# Mutating a minibinder against a Cds6 C-terminal domain-containing protein

Target, a Cds6 C-terminal domain-containing protein from Pseudomonadota: MVLANPDLERIIRTVEVRTTPVVIAQQLHWAPPHSVRADSKTFEDALQAWRGAKASGDLNRVLGYYAPDFRSFAKTLQEWTPTLRSEMASAKGRGIELKDLSYLRWTDSSDIMVATFGEVVAGTRTGVVKRQYWVRRGTQWKIFFEGVLG

Starting minibinder: SLSMREAVVLVSQALDKEGFTPLAIETRVFEDGQKYVLIRVRDKNGKIYYVLVWKDKKTGKWEVRMIPEN

Co-folded model of the target and the binder:
């Protein structure tokens, strides 16, 4: 999808570096992000479980990690499912590796974890860089956005 | 209409396409009580910027502002 809607077009257009500072009553400052090791471990378990489900070829189990309001840009989960199925078919019998995995935490009304990684079929050098946004819902983590970078 | 989460995701994806790597994402509140999201990013040369994302209450439009850290 080239353009999603007017709000998206405005956001994309204004990403370029601007020289005019925004005056904010709250002074801008950054405290270093602190590790949330306990939450990170629980999230890491969910991420690896998702990877394992995807490598196993069990589509219903994979879809269980996705939020009902999931989006990949303009695609709903139903529209994204063919991509998941194709990727799972490619990994069948080989496995999936998550390379250069990094993530960061974003706190809002619910805990959000952002995972960035190269998704590669094991034993190959072919893959894509993905970013997933997961939200904690109760005791579980669910993917509400997944997309290819670049 | 986009939610804040959707807007931040789209901004972050656009930033990555332009060569910025997100380092941190934090929800903050302007003095008037309106929420905004601050994204700390690094460009290809290692320079750090703050990206602010919010929906203007007057216009109903999404605003994105980028400010160098230094």
């Amino acid at each position: 999808m080239v353009l999603a809607n007017p709000d998206l077009e405005r956001i994309i257009r204004t990403v370029e570096v601007r020289t005019t500072p925004v005056v904010i009553a709250q002074q801008l400052h950054w405290a270093p992000p602190h590790s949330v090791r306990a939450d990170s471990k629980t999230f890491e378990d969910a991420l690896q479980a998702w990877r394992g489900a995807k490598a196993s070829g069990d589509l219903n189990r994979v879809l269980g990690y996705y939020a009902p309001d999931f989006r990949s840009f303009a695609k709903t989960l139903q529209e994204w499912t063919p991509t998941l199925r194709s990727e799972m078919a490619s990994a069948k019998g080989r496995g999936i590796e998550l390379k250069d995995l990094s993530y960061l935490r974003w706190t809002d009304s619910s805990d959000i974890m952002v995972a960035t990684f190269g998704e590669v079929v094991a034993g190959t050098r072919t893959g894509v860089v993905k970013r997933q946004y997961w939200v904690r819902r109760g005791t579980q983590w669910k993917i509400f956005f997944e997309g290819v970078l670049g | 209409s986009l939610s804040m989460r959707e807007a931040v995701v789209l901004v972050s994806q656009a930033l990555d396409k332009e060569g910025f790597t997100p380092l941190a994402i934090e929800t903050r509140v302007f003095e008037d009580g309106q929420k905004y999201v601050l994204i700390r990013v690094r460009d290809k040369n290692g320079k750090i910027y703050y990206v602010l994302v919010w929906k203007d209450k007057k216009t109903g439009k999404w605003e994105v502002r980028m400010i160098p850290e230094n």

All structures and changes in binding described here were predicted by computation, and none was checked by experiment.

## Round 1: L52V/I67Y

L52V/I67Y left predicted binding about the same, and the starting design remained the parent. In binder strand 3, L52 had grazed target I24 and L28, while the shorter valine reached only L28. In strand 4, the tyrosine traded isoleucine's faint contact with target L28 for packing against P21 and I24. The binder repositioned, with V64 finding target V15 and E26 leaving target W30, so new and lost contacts may have offset each other.

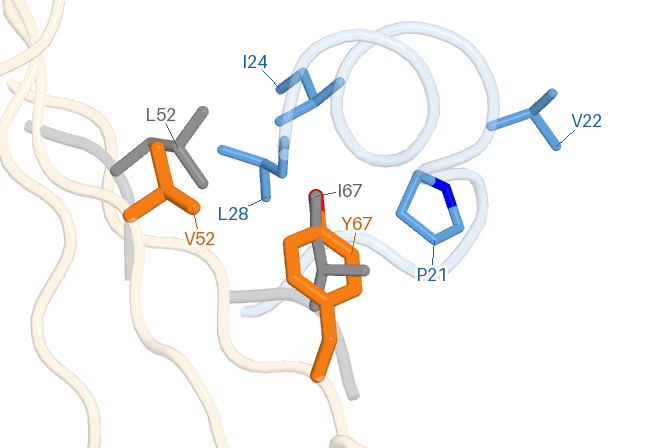
I67Y and L52V beside target P21, V22, I24 and L28, with old side chains gray, new ones orange and target residues blue. Dashes in these pictures mark polar contacts in a single prediction; the text goes by what most predictions agree on, which may be fewer bonds.

## Round 2: E31P/Y50N

E31P/Y50N gave a predicted gain and became the parent. The binder's loop residue E31 had made no consistent contact, whereas proline lightly touched target Q27. In strand 3, Y50 had rested against target L28; asparagine instead hydrogen-bonded to target W30, and the binding orientation changed. Proline restricts a loop's backbone, and a small amide can pair with tryptophan's ring NH. Either could have helped, but this round could not separate them.

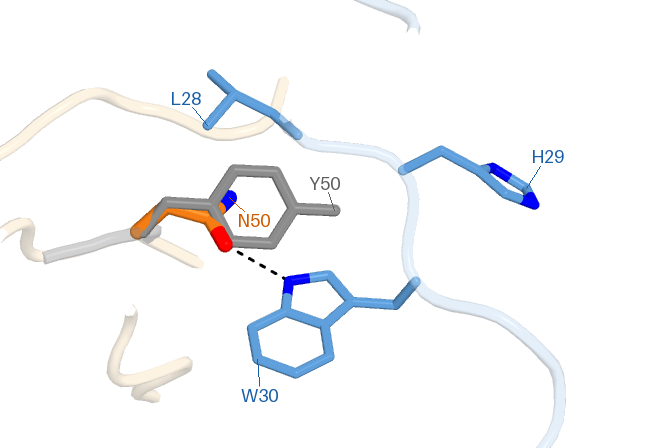
Y50N with target L28, H29 and W30.

## Round 3: P31N

With P31N, the design was less likely to bind, by the model, so proline stayed. Asparagine lost the light touch on target Q27, and the binder moved. Binder R65 met target V22, but E26 and R40 left target W30, and binder R28 lost its hydrogen bond to the backbone of target H29. Since proline itself made so little contact, it probably served by shaping the loop and positioning the neighboring strand.

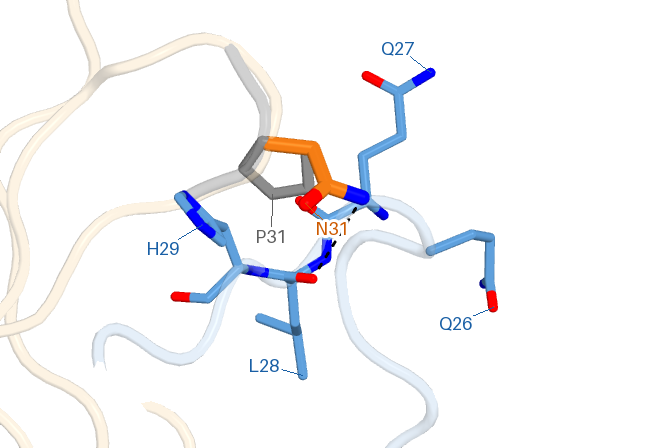
P31N near target Q26, Q27, L28 and H29, with the old binder overlaid on the new pose.

## Round 4: L10V

L10V was predicted to destabilize the complex and was dropped. From binder helix 1, leucine had reached both L8 and F73 of the target; valine kept only L8. Along the same helix, Q13 lost target F145 and D16 lost target L149, although binder Y36 gained target Q27. Valine is shorter and less favorable in helices, so both reach and helix geometry may have suffered.

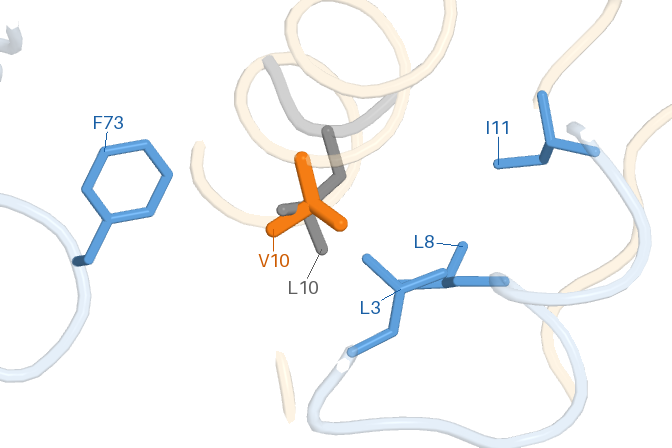
L10V among target L3, L8, I11 and F73.

## Round 5: V11Q/L15I

A large predicted loss followed V11Q/L15I, and the parent was kept. Both positions lay in binder helix 1. V11 had only brushed target I11, glutamine made no lasting contact, and neither residue at 15 engaged the target. Even so, the binder shifted, separating its D16, P22 and E26 from target L149, R131 and W30, respectively. The mutated residues' own contacts explained little, though disturbed packing within the binder was one possibility.

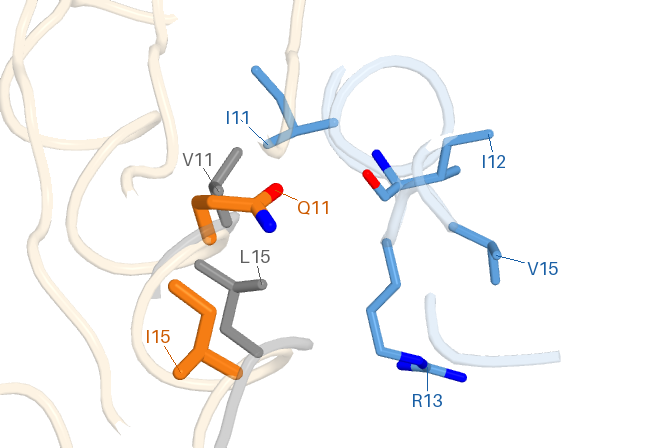
V11Q and L15I with target I11, I12, R13 and V15.

## Round 6: S1N/I25E

Predicted binding was much weaker for S1N/I25E, which was discarded. The model could not place this variant reliably, so its contacts were unknown. In the parent, S1 at the binder's N-terminus had no regular partner, while I25 in strand 1 lay against target W106. Putting a charged carboxylate in place of that hydrophobic contact seemed the likelier cause, although it was not tested alone.

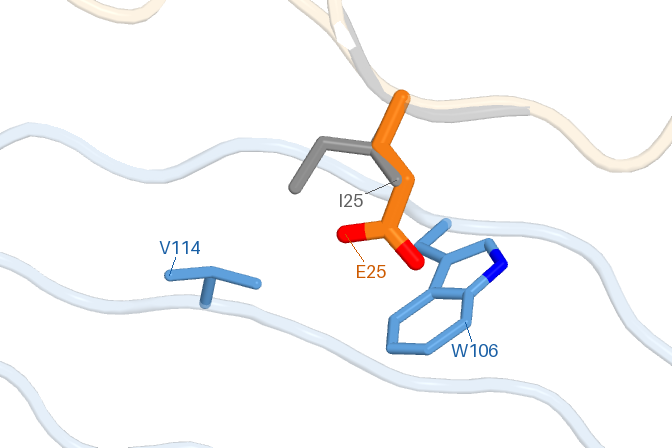
I25E beside target W106 and V114, with the variant overlaid on the earlier design's pose.

## Round 7: V9A/A24H

V9A/A24H made binding far less likely, by the model, and was not kept. In binder helix 1, alanine still touched target Y133 and F145, as valine had. In strand 1, histidine likewise kept alanine's contact with target W30. However, the binder settled differently: its L10 gained target F145 and its S12 hydrogen-bonded to target Y133, while E26 and N50 both lost W30. Less hydrophobic bulk at 9, crowding at 24, or both could have been responsible.

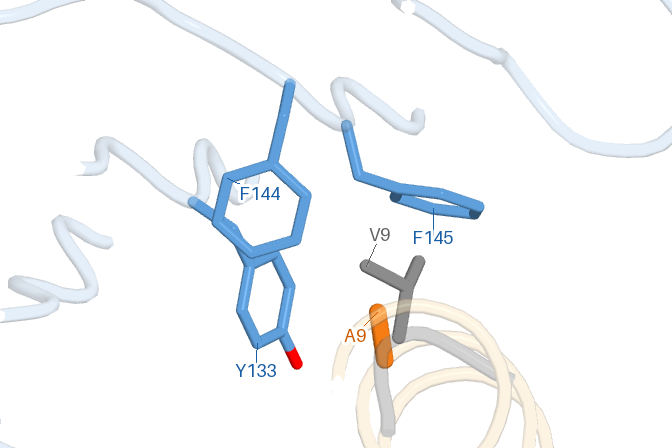
V9A facing target Y133, F144 and F145.

## Round 8: A24F

A24F alone produced a large predicted loss, so alanine was retained. Phenylalanine still contacted target W30, but the binder was displaced, its E26 and R40 came away from W30, and its L38 left target L28. Together with the histidine variant, this suggested that position 24 needed to be small, letting the tryptophan lie close to the sheet where other side chains could reach it.

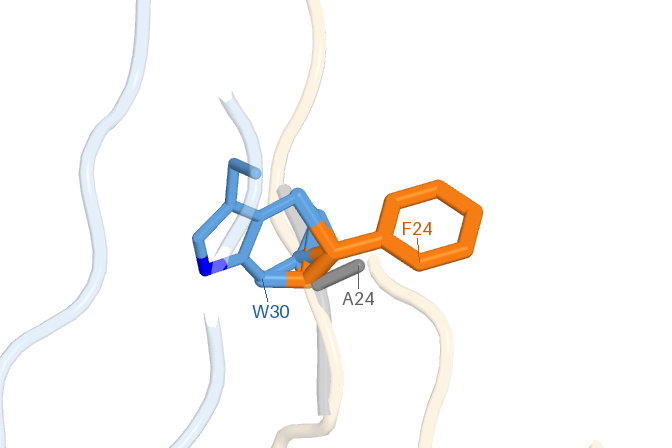
A24F against target W30, with the old binder overlaid on the new pose.

## Round 9: M66Q

M66Q weakened predicted binding and was set aside. In binder strand 4, methionine had lain against target V17 and formed a backbone-to-backbone hydrogen bond with target R18. Glutamine held neither contact, and binder N50 also lost its bond to target W30. The two side chains are similar in length, so the polar amide was probably a poorer match for a hydrophobic neighbor.

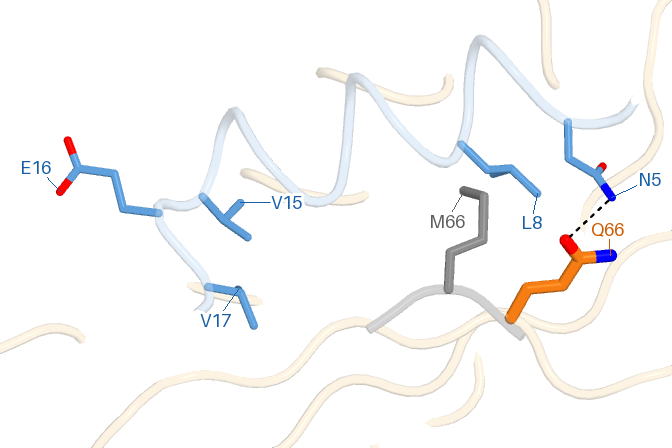
M66Q with target N5, L8, V15, E16 and V17.

## Round 10: T27Q/N50F

T27Q/N50F was predicted to destabilize the complex greatly, leaving the parent in place. T27 in binder strand 1 had hydrogen-bonded to target W106 and D108; glutamine still touched D108 but made neither bond. In strand 3, phenylalanine replaced the hydrogen bond to target W30 with nonpolar contact. Short polar side chains may have fitted these sites more precisely, but the loss could not be assigned to one mutation.

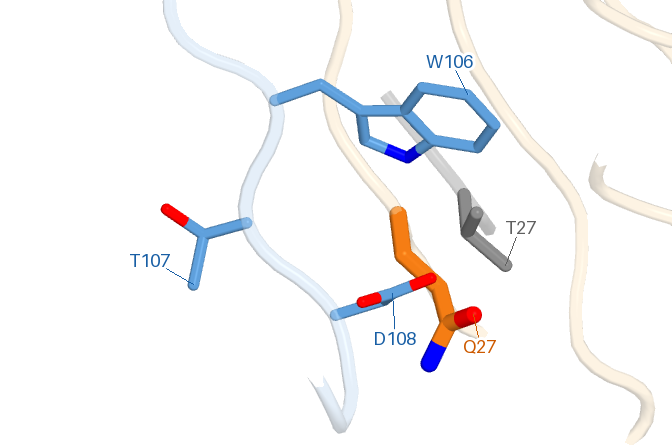
T27Q near target W106, T107 and D108.

## Round 11: Y49F

Y49F brought no clear change in predicted binding and was not carried forward. The tyrosine in binder strand 3 had only skimmed target V17. Without the hydroxyl, that contact faded, while binder E63 picked up target R18. The hydroxyl therefore seemed to contribute little.

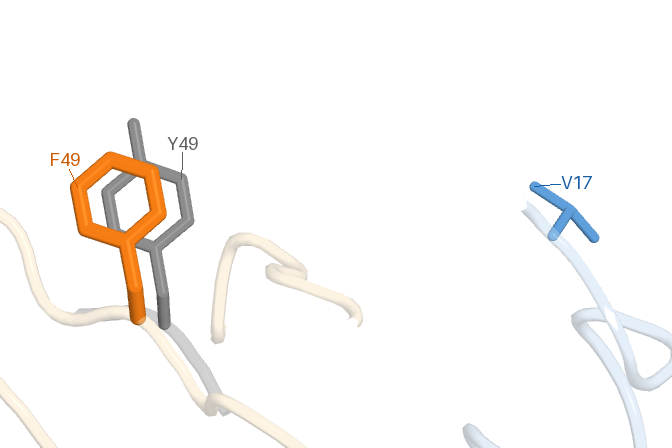
Y49F beside target V17.

## Round 12: S12N

S12N strengthened predicted binding, and this variant became the parent. Serine in binder helix 1 had made only glancing contact with target R131 and Y133. Asparagine hydrogen-bonded to Y133, plausibly because its longer side chain brought a polar group within easy reach of the tyrosine hydroxyl. The salt bridge between binder D16 and target R131 disappeared, suggesting that it was dispensable.

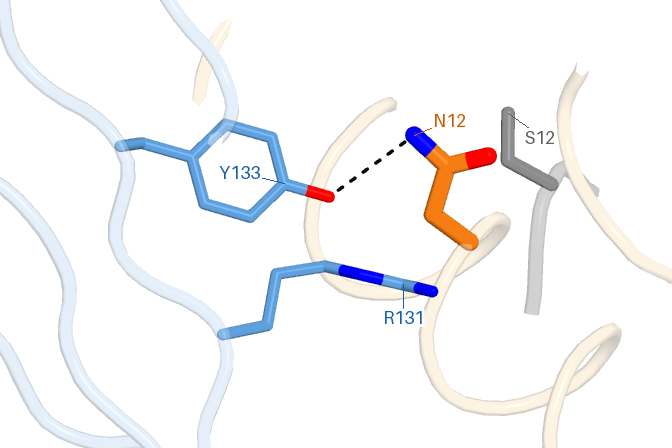
S12N with target R131 and Y133.

## Round 13: R5L/P22S

R5L/P22S led to a large predicted loss and was dropped. R5 in binder helix 1 had contacted target I112 and F144 while lying near the like-charged target R137. Leucine removed that charge and touched W106 and F144 instead. In strand 1, P22 had sat against target L104 and R131, but serine only grazed L104.

Elsewhere, binder L10 and I25 gained target L3 and L104, and the D16 salt bridge returned, while binder Q13 and D16 lost target F145 and L149. Losing arginine's long reach or proline's rigid nonpolar ring may have outweighed any relief from repulsion.

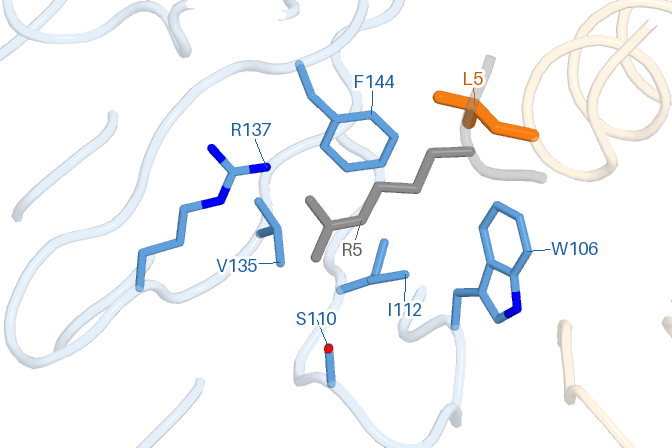
R5L among target W106, S110, I112, V135, R137 and F144.

## Round 14: E18Y/D32I

The model found E18Y/D32I about as likely to bind as the parent, which stayed. E18 in binder helix 1 had no stable partner, whereas tyrosine touched and hydrogen-bonded to target E16. Loop position 32 stayed clear of the target with either residue.

As the binder moved, its V9 gained target F144, its Q13 bonded to target Y133, and its D16 paired with target R131. Meanwhile, binder R28 and V29 lost their hydrogen bonds to target Q27, and binder L38 left target L28. Gains along the helix may have balanced losses along the sheet.

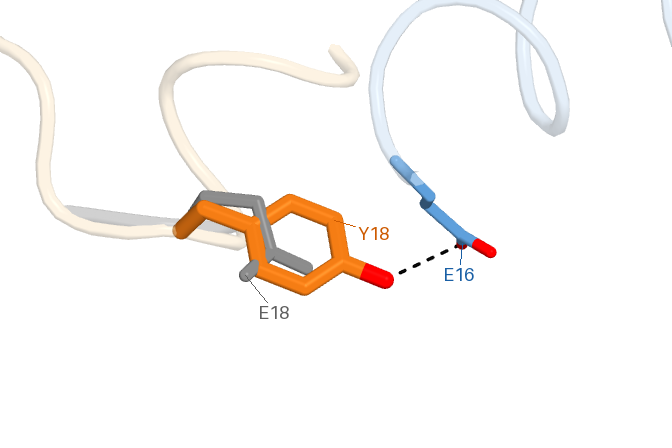
E18Y beside target E16, with the old binder overlaid on the new pose.

## Round 15: D32N/R65K

Predicted binding was essentially unchanged by D32N/R65K, and neither mutation was adopted. Binder loop position 32 again made no sustained contact. In strand 4, lysine kept the positive charge but lost arginine's marginal contact with target E16. Binder R28 and V29 once more gave up their hydrogen bonds to target Q27, apparently at little cost.

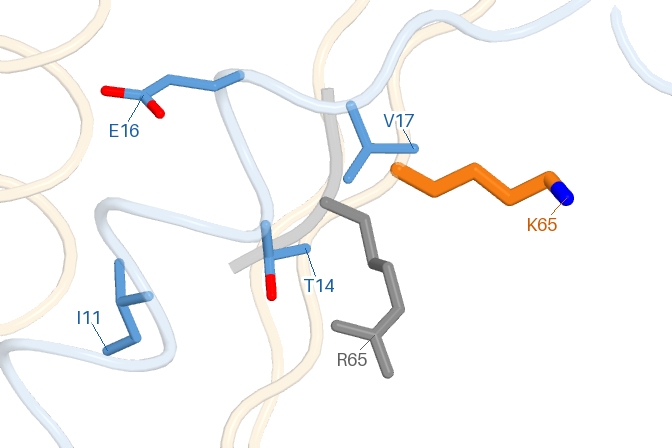
R65K with target I11, T14, E16 and V17.

## Round 16: M66Y

M66Y gave neither a predicted gain nor a loss, so methionine remained. In this parent, the strand 4 methionine only just reached target I11, while tyrosine lay against target V15. Unlike glutamine in round 9, tyrosine offered a broad nonpolar surface, suggesting that hydrophobic character mattered more here than exact shape.

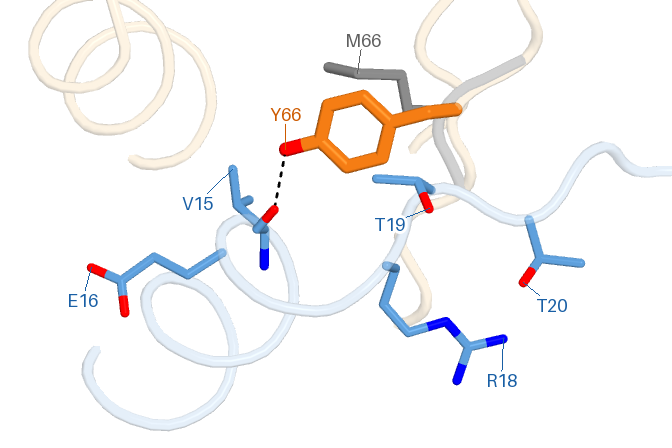
M66Y near target V15, E16, R18, T19 and T20, with the old binder overlaid on the new pose.

## Round 17: L38V

L38V left the predicted stability of the complex about level and was not taken forward. Leucine in binder strand 2 had touched target L28 and W30; valine kept only W30. Binder R28 gained contact with target L28, perhaps compensating, while it and V29 lost their bonds to target Q27. Valine suits strands, which may also have made the shortening tolerable.

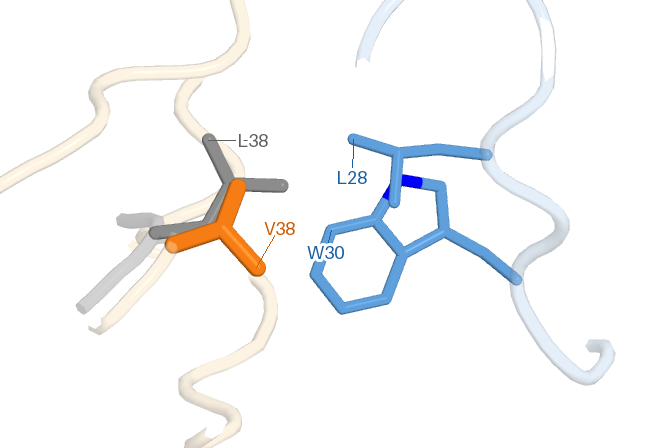
L38V with target L28 and W30.

## The final design and what the target favors

The best design was the round 12 variant, carrying S12N/E31P/Y50N. Its predicted binding was much stronger than that of the starting design, and its interface was modelled with confidence.

Final minibinder: SLSMREAVVLVNQALDKEGFTPLAIETRVFPDGQKYVLIRVRDKNGKIYNVLVWKDKKTGKWEVRMIPEN

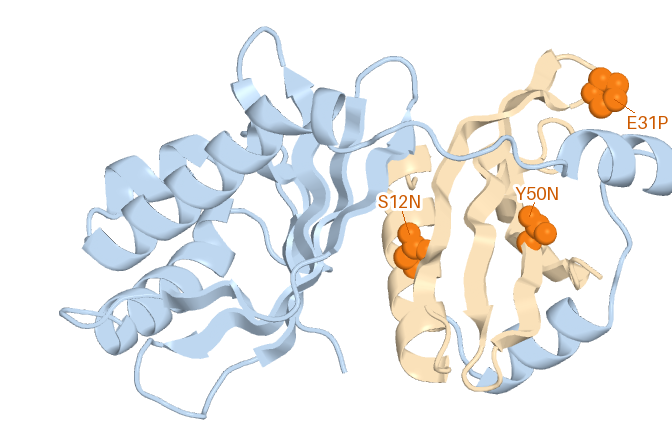
The final complex, with the target pale blue, the binder pale orange and the side chains at S12N, E31P and Y50N as orange spheres.

Along binder helix 1, the predictions favored hydrophobic cover for the target's aromatic residues: V8 on W106, V9 on Y133 and F145, and a leucine at 10 long enough to reach F73. Binder Q13 also covered F73 and F145, and asparagine at 12 supplied a hydrogen bond to Y133.

On the binder's sheet, target W30 was surrounded by a small A24, E26, L38, R40 and a hydrogen-bonding N50, with valine tolerated at 38. Target W106 met hydrophobic I25 and V37 and the short polar T27. Proline was preferred in the binder loop at 31, and a large, mostly nonpolar side chain at 66.

The predictions argued most directly against F24, V10, N31 and Q66 in the binder. Changes to binder R5, V9, V11, L15, P22, I25, T27 and N50 also warranted caution, though their predicted losses came only in paired mutations. Neither the salt bridge to target R131 nor the hydrogen bonds to target Q27 appeared essential, and extra peripheral contacts did not by themselves bring a predicted gain.